# Reshaping a nanobody against a DUF2200 protein

The nanobody covered a largely helical face of a DUF2200 domain-containing protein from Lacticaseibacillus. This surface combined the target's N-terminal stretch with a hydrophobic patch bordered by basic and acidic side chains. Nothing was measured: the structures were predicted, and the effect of each swap was deduced from a computed assessment of the interface.

Target sequence, possibly one domain of the protein: MTKSVGEMKMASIYALYLNKVRRKGRSQAELNAVLGWLTGWPEEELAALPETLTVAHFCDQAKWTTHADQISGMICGVRVEKVTDPLMRRVREMDKVVDELAKGRPIAKIIRSGQPN

Starting nanobody: QVQLQESGGGLVQAGGSLRLSCAASGRTDSIDSMGWFRQAPGTEREFVAAIFLIDGESYYADSVKGRFTISIDKAKNTVYLQMNSLKPEDTAVYYCAAGDGPIFGGLADYWGQGTQVTVSS

The two are predicted to dock like this:
């Protein structure tokens, strides 16, 4: 049975993000702060995502920061306008801020501009 | 550290099939996900397929869903990408990726060197 990215459980993705940042010495509170800023989801809800919430529904319900396109344009030198799949663009934005957190960037720099590595 | 080695790329006519392999070696017990990305000239590297090692679930980009199948041989630490019904648009360098978190957005700790797939019309 084949599944698209949008059909994945968002709680499973979040758990993997948390494991990654914790391996680099960052806290759950820090992860919730950057994802909360990016997606507009309340931090307490990020900590308790329903097992039934898909990645697609999470992204559709999000109130994305108006600066999200600056984040996407910095992943591996890829410009935002070359990402044609809206869902994959949002996934890349989340991946990028988690990567920055795991690499030790101060939250103030992640939230303000989404700086590259 | 983990090393990834791709193989199986080549030239194929539209409608044809190829099977890519990616063998992982080194300290593989920390890897949660393995998968494939691709990049054509002048485009971004894009997600193709991934498998989560914890639950064995596989996930695909919409553009390949129903045509490509990812699988794993855990005994050999090798993932495969069976690519069927190939189209010229599938022409790209295909990269194996692995990491300790989700990798479908490019958040991977380890990458292979890439293998070229060319689909002629």
């Amino acid at each position: 049975m084949t599944k698209s990215v949008g059909e994945m459980k968002m709680a499973s993705i979040y758990a993997l993000y948390l494991n990654k940042v914790r391996r680099k010495g960052r806290s759950q509170a820090e992860l919730n702060a950057v994802l909360g800023w990016l997606t507009g989801w309340p931090e307490e809800e990020l900590a308790a995502l329903p097992e039934t919430l898909t990645v697609a529904h999470f992204c559709d319900q999000a109130k994305w920061t108006t600066h999200a396109d600056q984040i996407s344009g910095m992943i591996c030198g890829v410009r935002v306008e070359k990402v044609t799949d809206p869902l994959m663009r949002r996934v890349r934005e989340m991946d990028k801020v988690v990567d920055e957190l795991a690499k030790g960037r101060p939250i103030a720099k992640i939230i303000r501009s989404g700086q590259p590595n | 550290q983990v090393q990834l080695q791709e193989s199986g790329g080549g030239l194929v006519q539209a409608g044809g099939s190829l099977r890519l392999s990616c063998a992982a070696s080194g300290r593989t017990d920390s890897i949660d996900s393995m998968g494939w990305f691709r990049q054509a000239p002048g485009t971004e590297r894009e997600f193709v397929a991934a498998i989560f090692l914890i639950d064995g679930e596989s996930y695909y980009a919409d553009s390949v869903k129903g045509r490509f199948t990812i699988s794993i041989d855990k005994a050999k630490n090798t993932v495969y990408l069976q690519m069927n019904s190939l189209k010229p648009e599938d022409t790209a360098v295909y990269y194996c990726a692995a990491g300790d978190g989700p990798i479908f957005g490019g958040l991977a700790d380890y990458w292979g060197q890439g293998t070229q797939v060319t689909v002629s019309s």

Residues are numbered sequentially along each chain, not by an antibody scheme. Each variant was made from, and compared with, the baseline, meaning the best design up to that point.

## The hydrophobic patch and its rim

The first variant swapped F to D at position 104, in CDR3, and the predicted effect was strongly negative. The nanobody's F104 had nestled against the target's V5, M8, I13 and V91, while the variant could not be placed with confidence. Aspartate is short and charged, so it probably left a gap and paid a high price for shedding water among nonpolar neighbors.

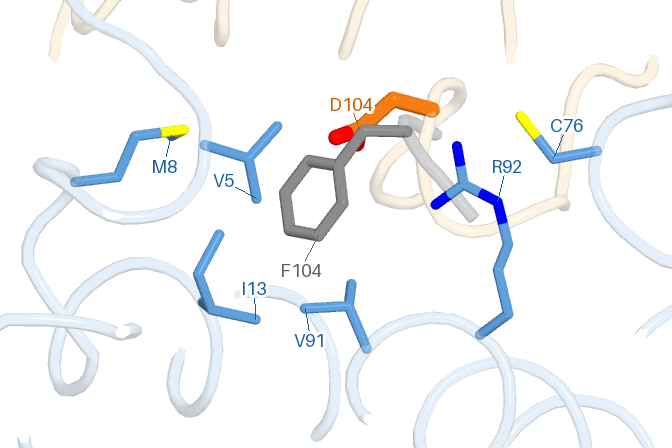
F to D at position 104 beside the target's V5, M8, I13 and V91, with the old side chain gray, the new one orange and target residues blue. These views use one predicted model apiece and draw its polar contacts as dashes; the text counts only contacts that most of the models share.

Swapping Y to L at position 59 together with L to D at position 107 gave weaker predicted binding. In CDR2, Y59 had rested against the target's K3 and M8; in CDR3, L107 had lain along the target's K20, D95 and D99. No reliable arrangement emerged for the variant. An aspartate near two target carboxylates could have been repelled, and leucine offered less surface than tyrosine, but the two effects could not be separated.

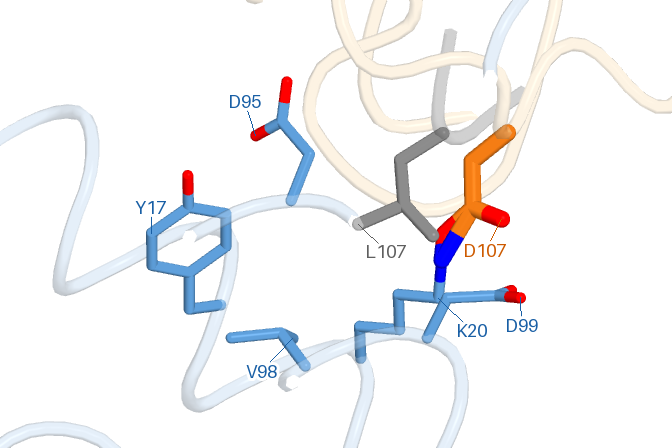
L to D at position 107, with the target's K20, D95 and D99.

The next variant, Y to E at position 59 with F to Y at position 104, was a much poorer predicted binder. Its position on the target was uncertain. Glutamate removed the ring that had covered the target's K3 and M8, while tyrosine added a hydroxyl to the ring that had faced V5, M8, I13 and V91. Either swap might have brought an unsatisfied polar group into a greasy contact.

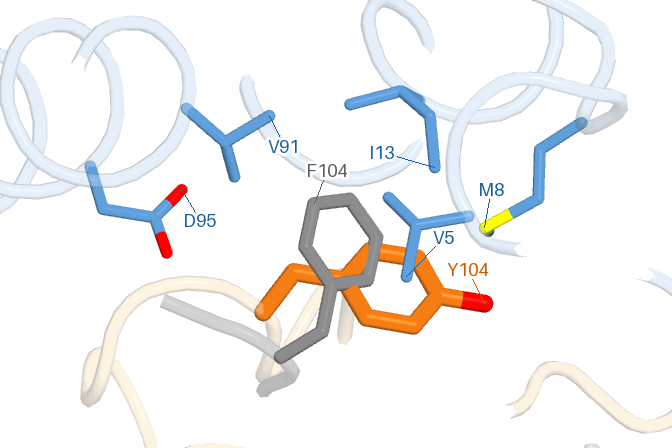
F to Y at position 104 near the target's V5, M8, I13 and V91, with the variant laid onto the earlier design's pose.

## CDR2 and CDR3 along the target's N-terminal region

With S to D at position 58, predicted binding was essentially unchanged. Both the serine and the aspartate in this CDR2 position only grazed the target's K3. A nearby opposite charge evidently did not guarantee a salt bridge, and the starting design remained the baseline.

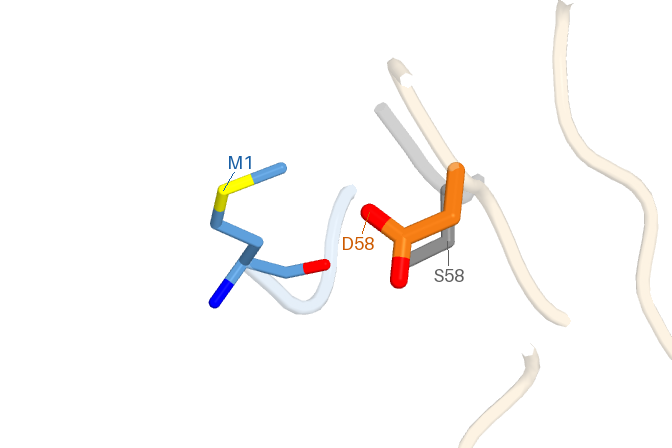
S to D at position 58, with the target's M1.

Two CDR3 swaps, P to I at position 102 and L to T at position 107, were together predicted to diminish binding. P102 had fitted against the target's I13, L16 and Y17, and L107 against K20, D95 and D99; the variant had no dependable placement. Isoleucine lacks proline's backbone restraint and threonine lacks leucine's reach, so either could have loosened the loop's fit.

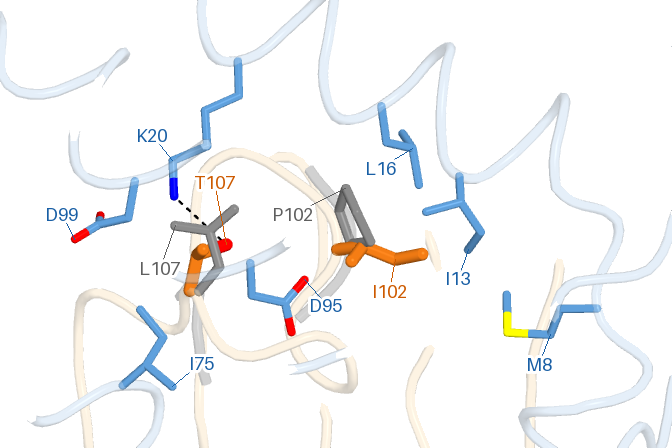
P to I at position 102 and L to T at position 107, with the target's I13, L16, K20, D95 and D99.

The predicted effect of S to M at position 58 was neutral. Methionine, like serine, hardly met the target's K3. The nanobody's framework residue K65 picked up a contact with the target's S4, but this brought no clear advantage and the swap was not kept.

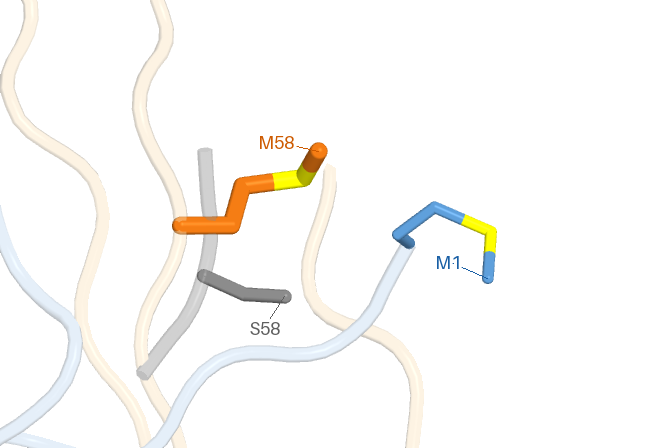
S to M at position 58, with the target's M1.

Predicted binding weakened after E to Y at position 57. This CDR2 glutamate had formed a salt bridge with the target's K3, and without it the complex could not be modelled convincingly. Tyrosine can make hydrogen bonds, but it lacks the negative charge that seemed to suit this lysine-bearing stretch.

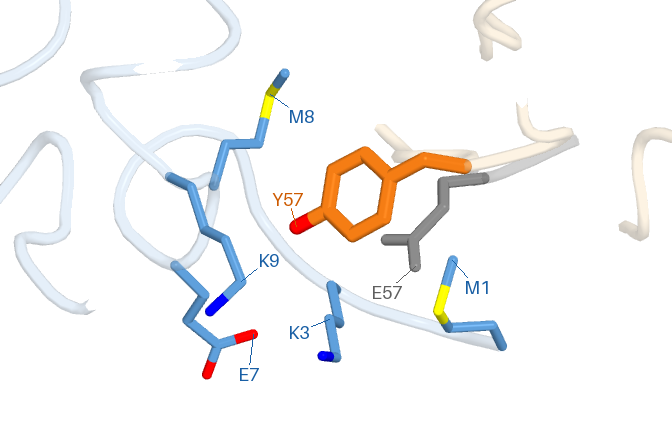
E to Y at position 57, with the target's K3, E7, M8 and K9.

P to A at position 102 made a poorer predicted binder. Proline's ring had touched the target's I13, L16 and Y17, whereas the alanine variant's contacts remained unresolved. Made alone, this swap showed that the proline mattered, probably for both its compact nonpolar surface and its hold on the shape of CDR3.

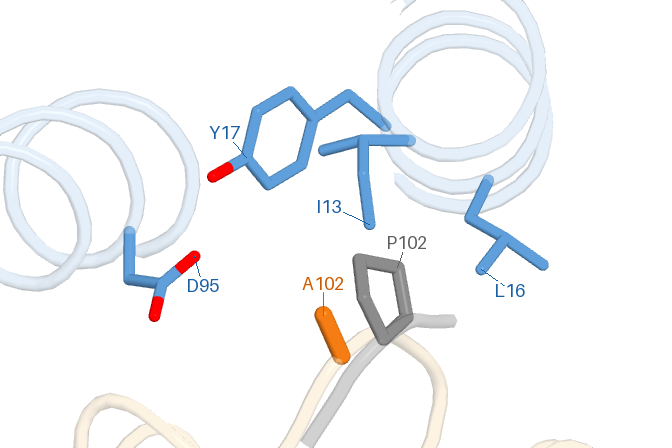
P to A at position 102, with the target's I13, L16 and Y17.

For E to W at position 57, the predicted effect was sharply negative. The salt bridge to the target's K3 was again impossible, and no trustworthy pose was found. Tryptophan may have done worse than tyrosine because it added still more bulk to the loss of charge.

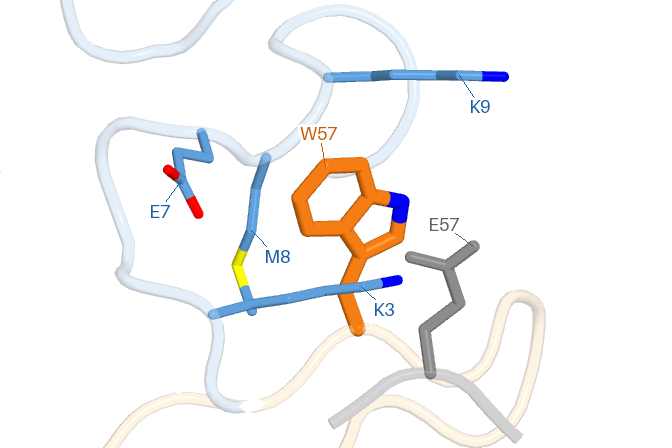
E to W at position 57, with the target's K3, E7, M8 and K9.

Combining Y to W at position 59 with G to E at position 105 was predicted to diminish binding greatly. Y59 had covered the target's K3 and M8, and the backbone of G105, in CDR3, had hydrogen-bonded to the target's D95. The variant's orientation was left in doubt. The larger ring may have fitted badly, or the long acidic side chain may have crowded the interface and repelled D95.

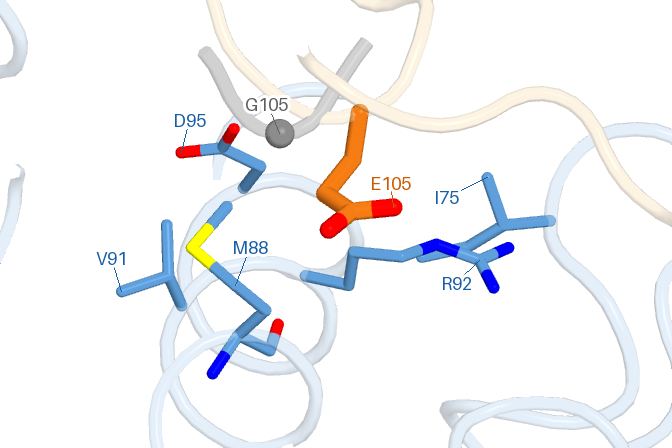
G to E at position 105 near the target's V91, R92 and D95, with the variant laid onto the earlier design's pose.

S to V at position 58 had a negative predicted effect. Serine had only brushed the target's K3, yet the valine variant found no settled position, a result the contacts did not explain. Since aspartate and methionine had been tolerated, valine's branching next to the backbone might have disturbed CDR2.

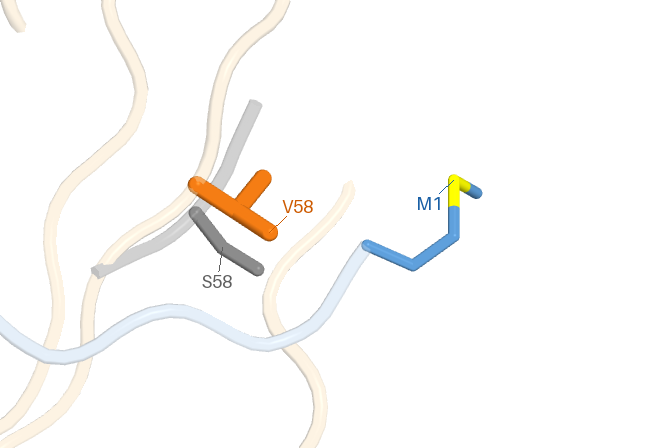
S to V at position 58, with the target's M1.

## Around the target's L16 and D95

F to N at position 52 was predicted to boost binding. This CDR2 phenylalanine had contacted the target's M8, I13 and L16, of which asparagine kept only L16. Elsewhere in the loop, however, D55 gained a hydrogen bond to the target's S12, and E57 a salt bridge to K9. The smaller side chain may have let CDR2 settle into better polar contacts, outweighing the lost packing. This variant became the baseline.

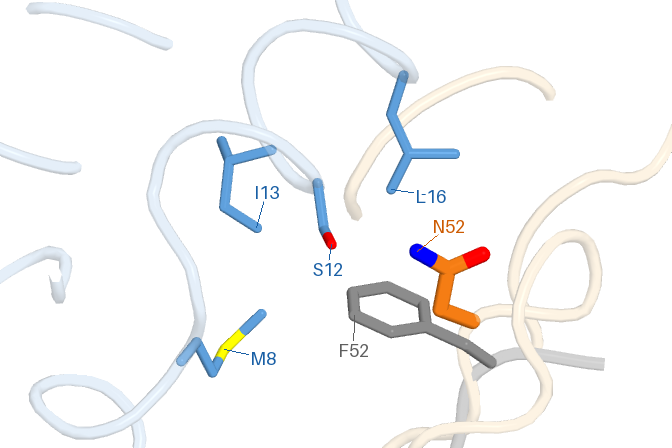
F to N at position 52, with the target's M8, S12, I13 and L16.

Predicted binding was far weaker with I to Y at position 54. Both side chains merely skimmed the target's L16 and N19, while the salt bridge between the nanobody's E57 and the target's K9 disappeared. The ring added no useful packing and may have unsettled CDR2, although the contacts only partly accounted for so large a drop.

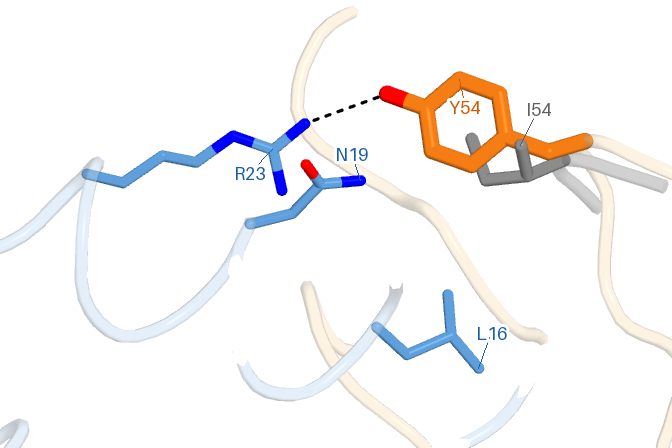
I to Y at position 54, with the target's L16, N19 and R23.

The variant with L to W at position 107 was a poorer predicted binder. In this baseline, leucine lay against the target's I75, D95 and D99. Tryptophan kept I75 and D99 and reached K20 and K103, but it gave up D95, and E57 again lost its bridge to the target's K9. Touching more residues did not mean fitting better, perhaps because the large ring nudged the nanobody out of place.

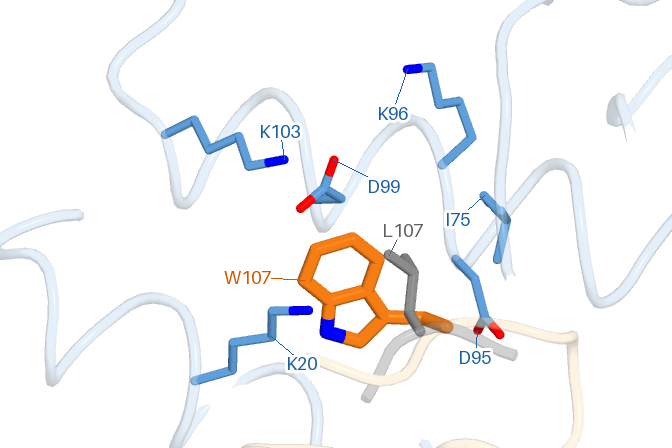
L to W at position 107, with the target's K20, I75, D95, D99 and K103.

S to T at position 33, paired with G to S at position 105, gave stronger predicted binding. In CDR1, threonine's extra methyl group turned a marginal contact with the target's L16 into real packing. In CDR3, S105 kept the backbone hydrogen bond to the target's R92 that G105 made in this baseline, settled against V91 and R92, and hydrogen-bonded to D95. Both small additions plausibly helped, but neither was tested alone. Both passed into the new baseline.

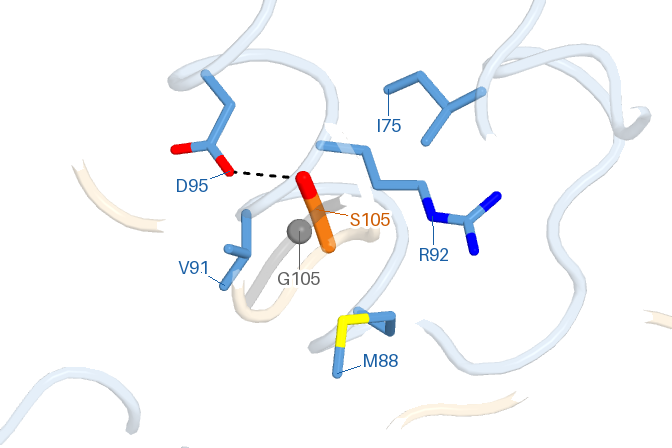
G to S at position 105, with the target's V91, R92 and D95.

## The flanks of the CDR loops

The predicted effect of D to N at position 109 was positive. In the starting design this CDR3 aspartate had paired with the target's K20, but by now it had no persistent partner, and asparagine found none either. The only other change was that the nanobody's K65 lost contact with the target's S4, so the contacts offered no explanation. Removing an unpaired charge might have helped indirectly. The swap joined the baseline.

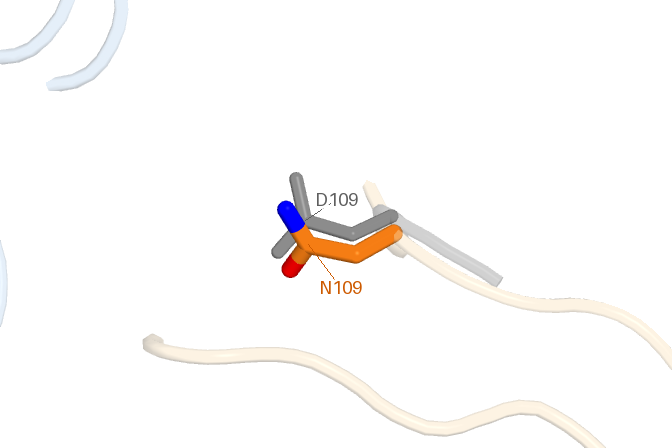
D to N at position 109, with no target residue close enough to be drawn.

T to W at position 33 was predicted to diminish binding. Threonine had sat snugly against the target's L16, which tryptophan scarcely reached. The nanobody's N52 gained a hydrogen bond to the backbone of S12, and its I54 met L16 and N19. However, its D32, R45 and F47 lost their packing on the target's L16, C76 and V5, respectively. The bulky ring seemed to favor CDR2 contacts at the expense of CDR1 and the framework.

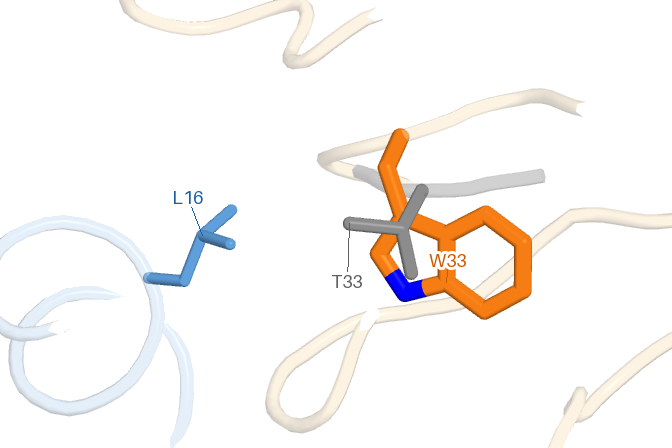
T to W at position 33, with the target's L16.

G to K at position 101 left predicted binding about where it was. This CDR3 glycine had lightly touched the target's L16 and K20; lysine leaned on D95 but brought its positive charge close to K20. The nanobody's N52 bonded to the backbone of S12 and its I54 packed against A15 and L16. Meanwhile, its D32 and R45 lost their packing on L16 and C76, and D100 lost a backbone hydrogen bond to the target's R23. Gains and losses apparently cancelled, and the baseline stood.

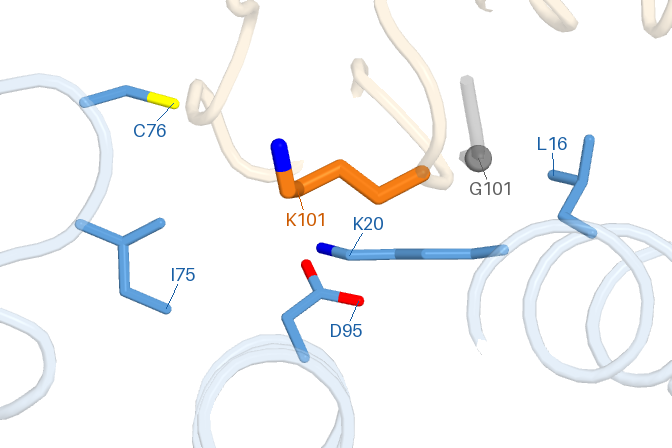
G to K at position 101, with the target's L16, K20 and D95.

With D to S at position 55 and E to K at position 57, predicted binding became much weaker. D55 had hydrogen-bonded to the target's S12 and E57 had paired with K3, but neither replacement held a lasting contact. The nanobody shifted, bringing its D29, P102 and F104 to the target's R23, I13 and L16, while its S30, D32 and R45 lost packing on R23, L16 and C76. Reversing a charge beside a target lysine was a plausible cause, though the loss of D55 could also have contributed.

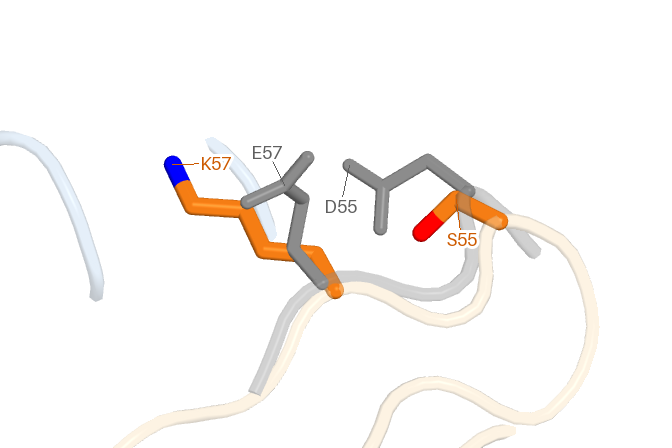
D to S at position 55 and E to K at position 57, with the old binder laid onto the new pose and no target residue close enough to be drawn.

## The assembled interface

The best design carried four swaps: S to T at position 33, F to N at position 52, G to S at position 105 and D to N at position 109. It was a far better predicted binder than the starting nanobody, although its modelled interface was only moderately confident.

Final nanobody: QVQLQESGGGLVQAGGSLRLSCAASGRTDSIDTMGWFRQAPGTEREFVAAINLIDGESYYADSVKGRFTISIDKAKNTVYLQMNSLKPEDTAVYYCAAGDGPIFSGLANYWGQGTQVTVSS

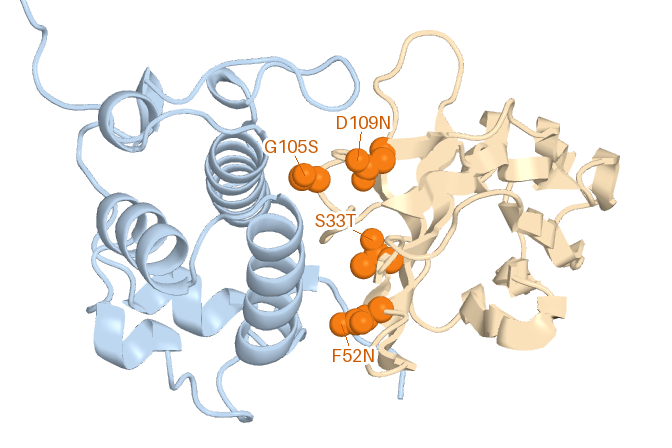
The final complex, with the target pale blue, the nanobody pale orange and the side chains that differ from the start shown as orange spheres.

The predictions favored a nonpolar center supplied by CDR3: F104 against the target's M8 and I13, the rigid P102 against L16 and Y17, and the medium-sized L107 along I75, D95 and D99. The nanobody's Y59 also covered M8, and every variant replacing it fared worse, though always with a second swap present.

Around that center, they favored modest polar side chains: N52 near the target's L16 and, as a pair, T33 on L16 with S105 beside R92 and D95. An acidic residue at position 57 suited the target's K3, and neutral asparagine was preferred to aspartate at position 109. The nanobody's D55, D32 and D100 engaged the target's S12, R23 and K20, respectively, and framework residues including R45, F47 and Y60 broadened the interface, though none of these was tested alone.

The swaps to avoid, by these predictions, were a charge at position 104, the loss of proline at 102 or of the acid at 57, valine at 58, and large aromatic rings at 33, 54, 57 or 107. Close fit and well-placed polar partners served this surface better than added bulk.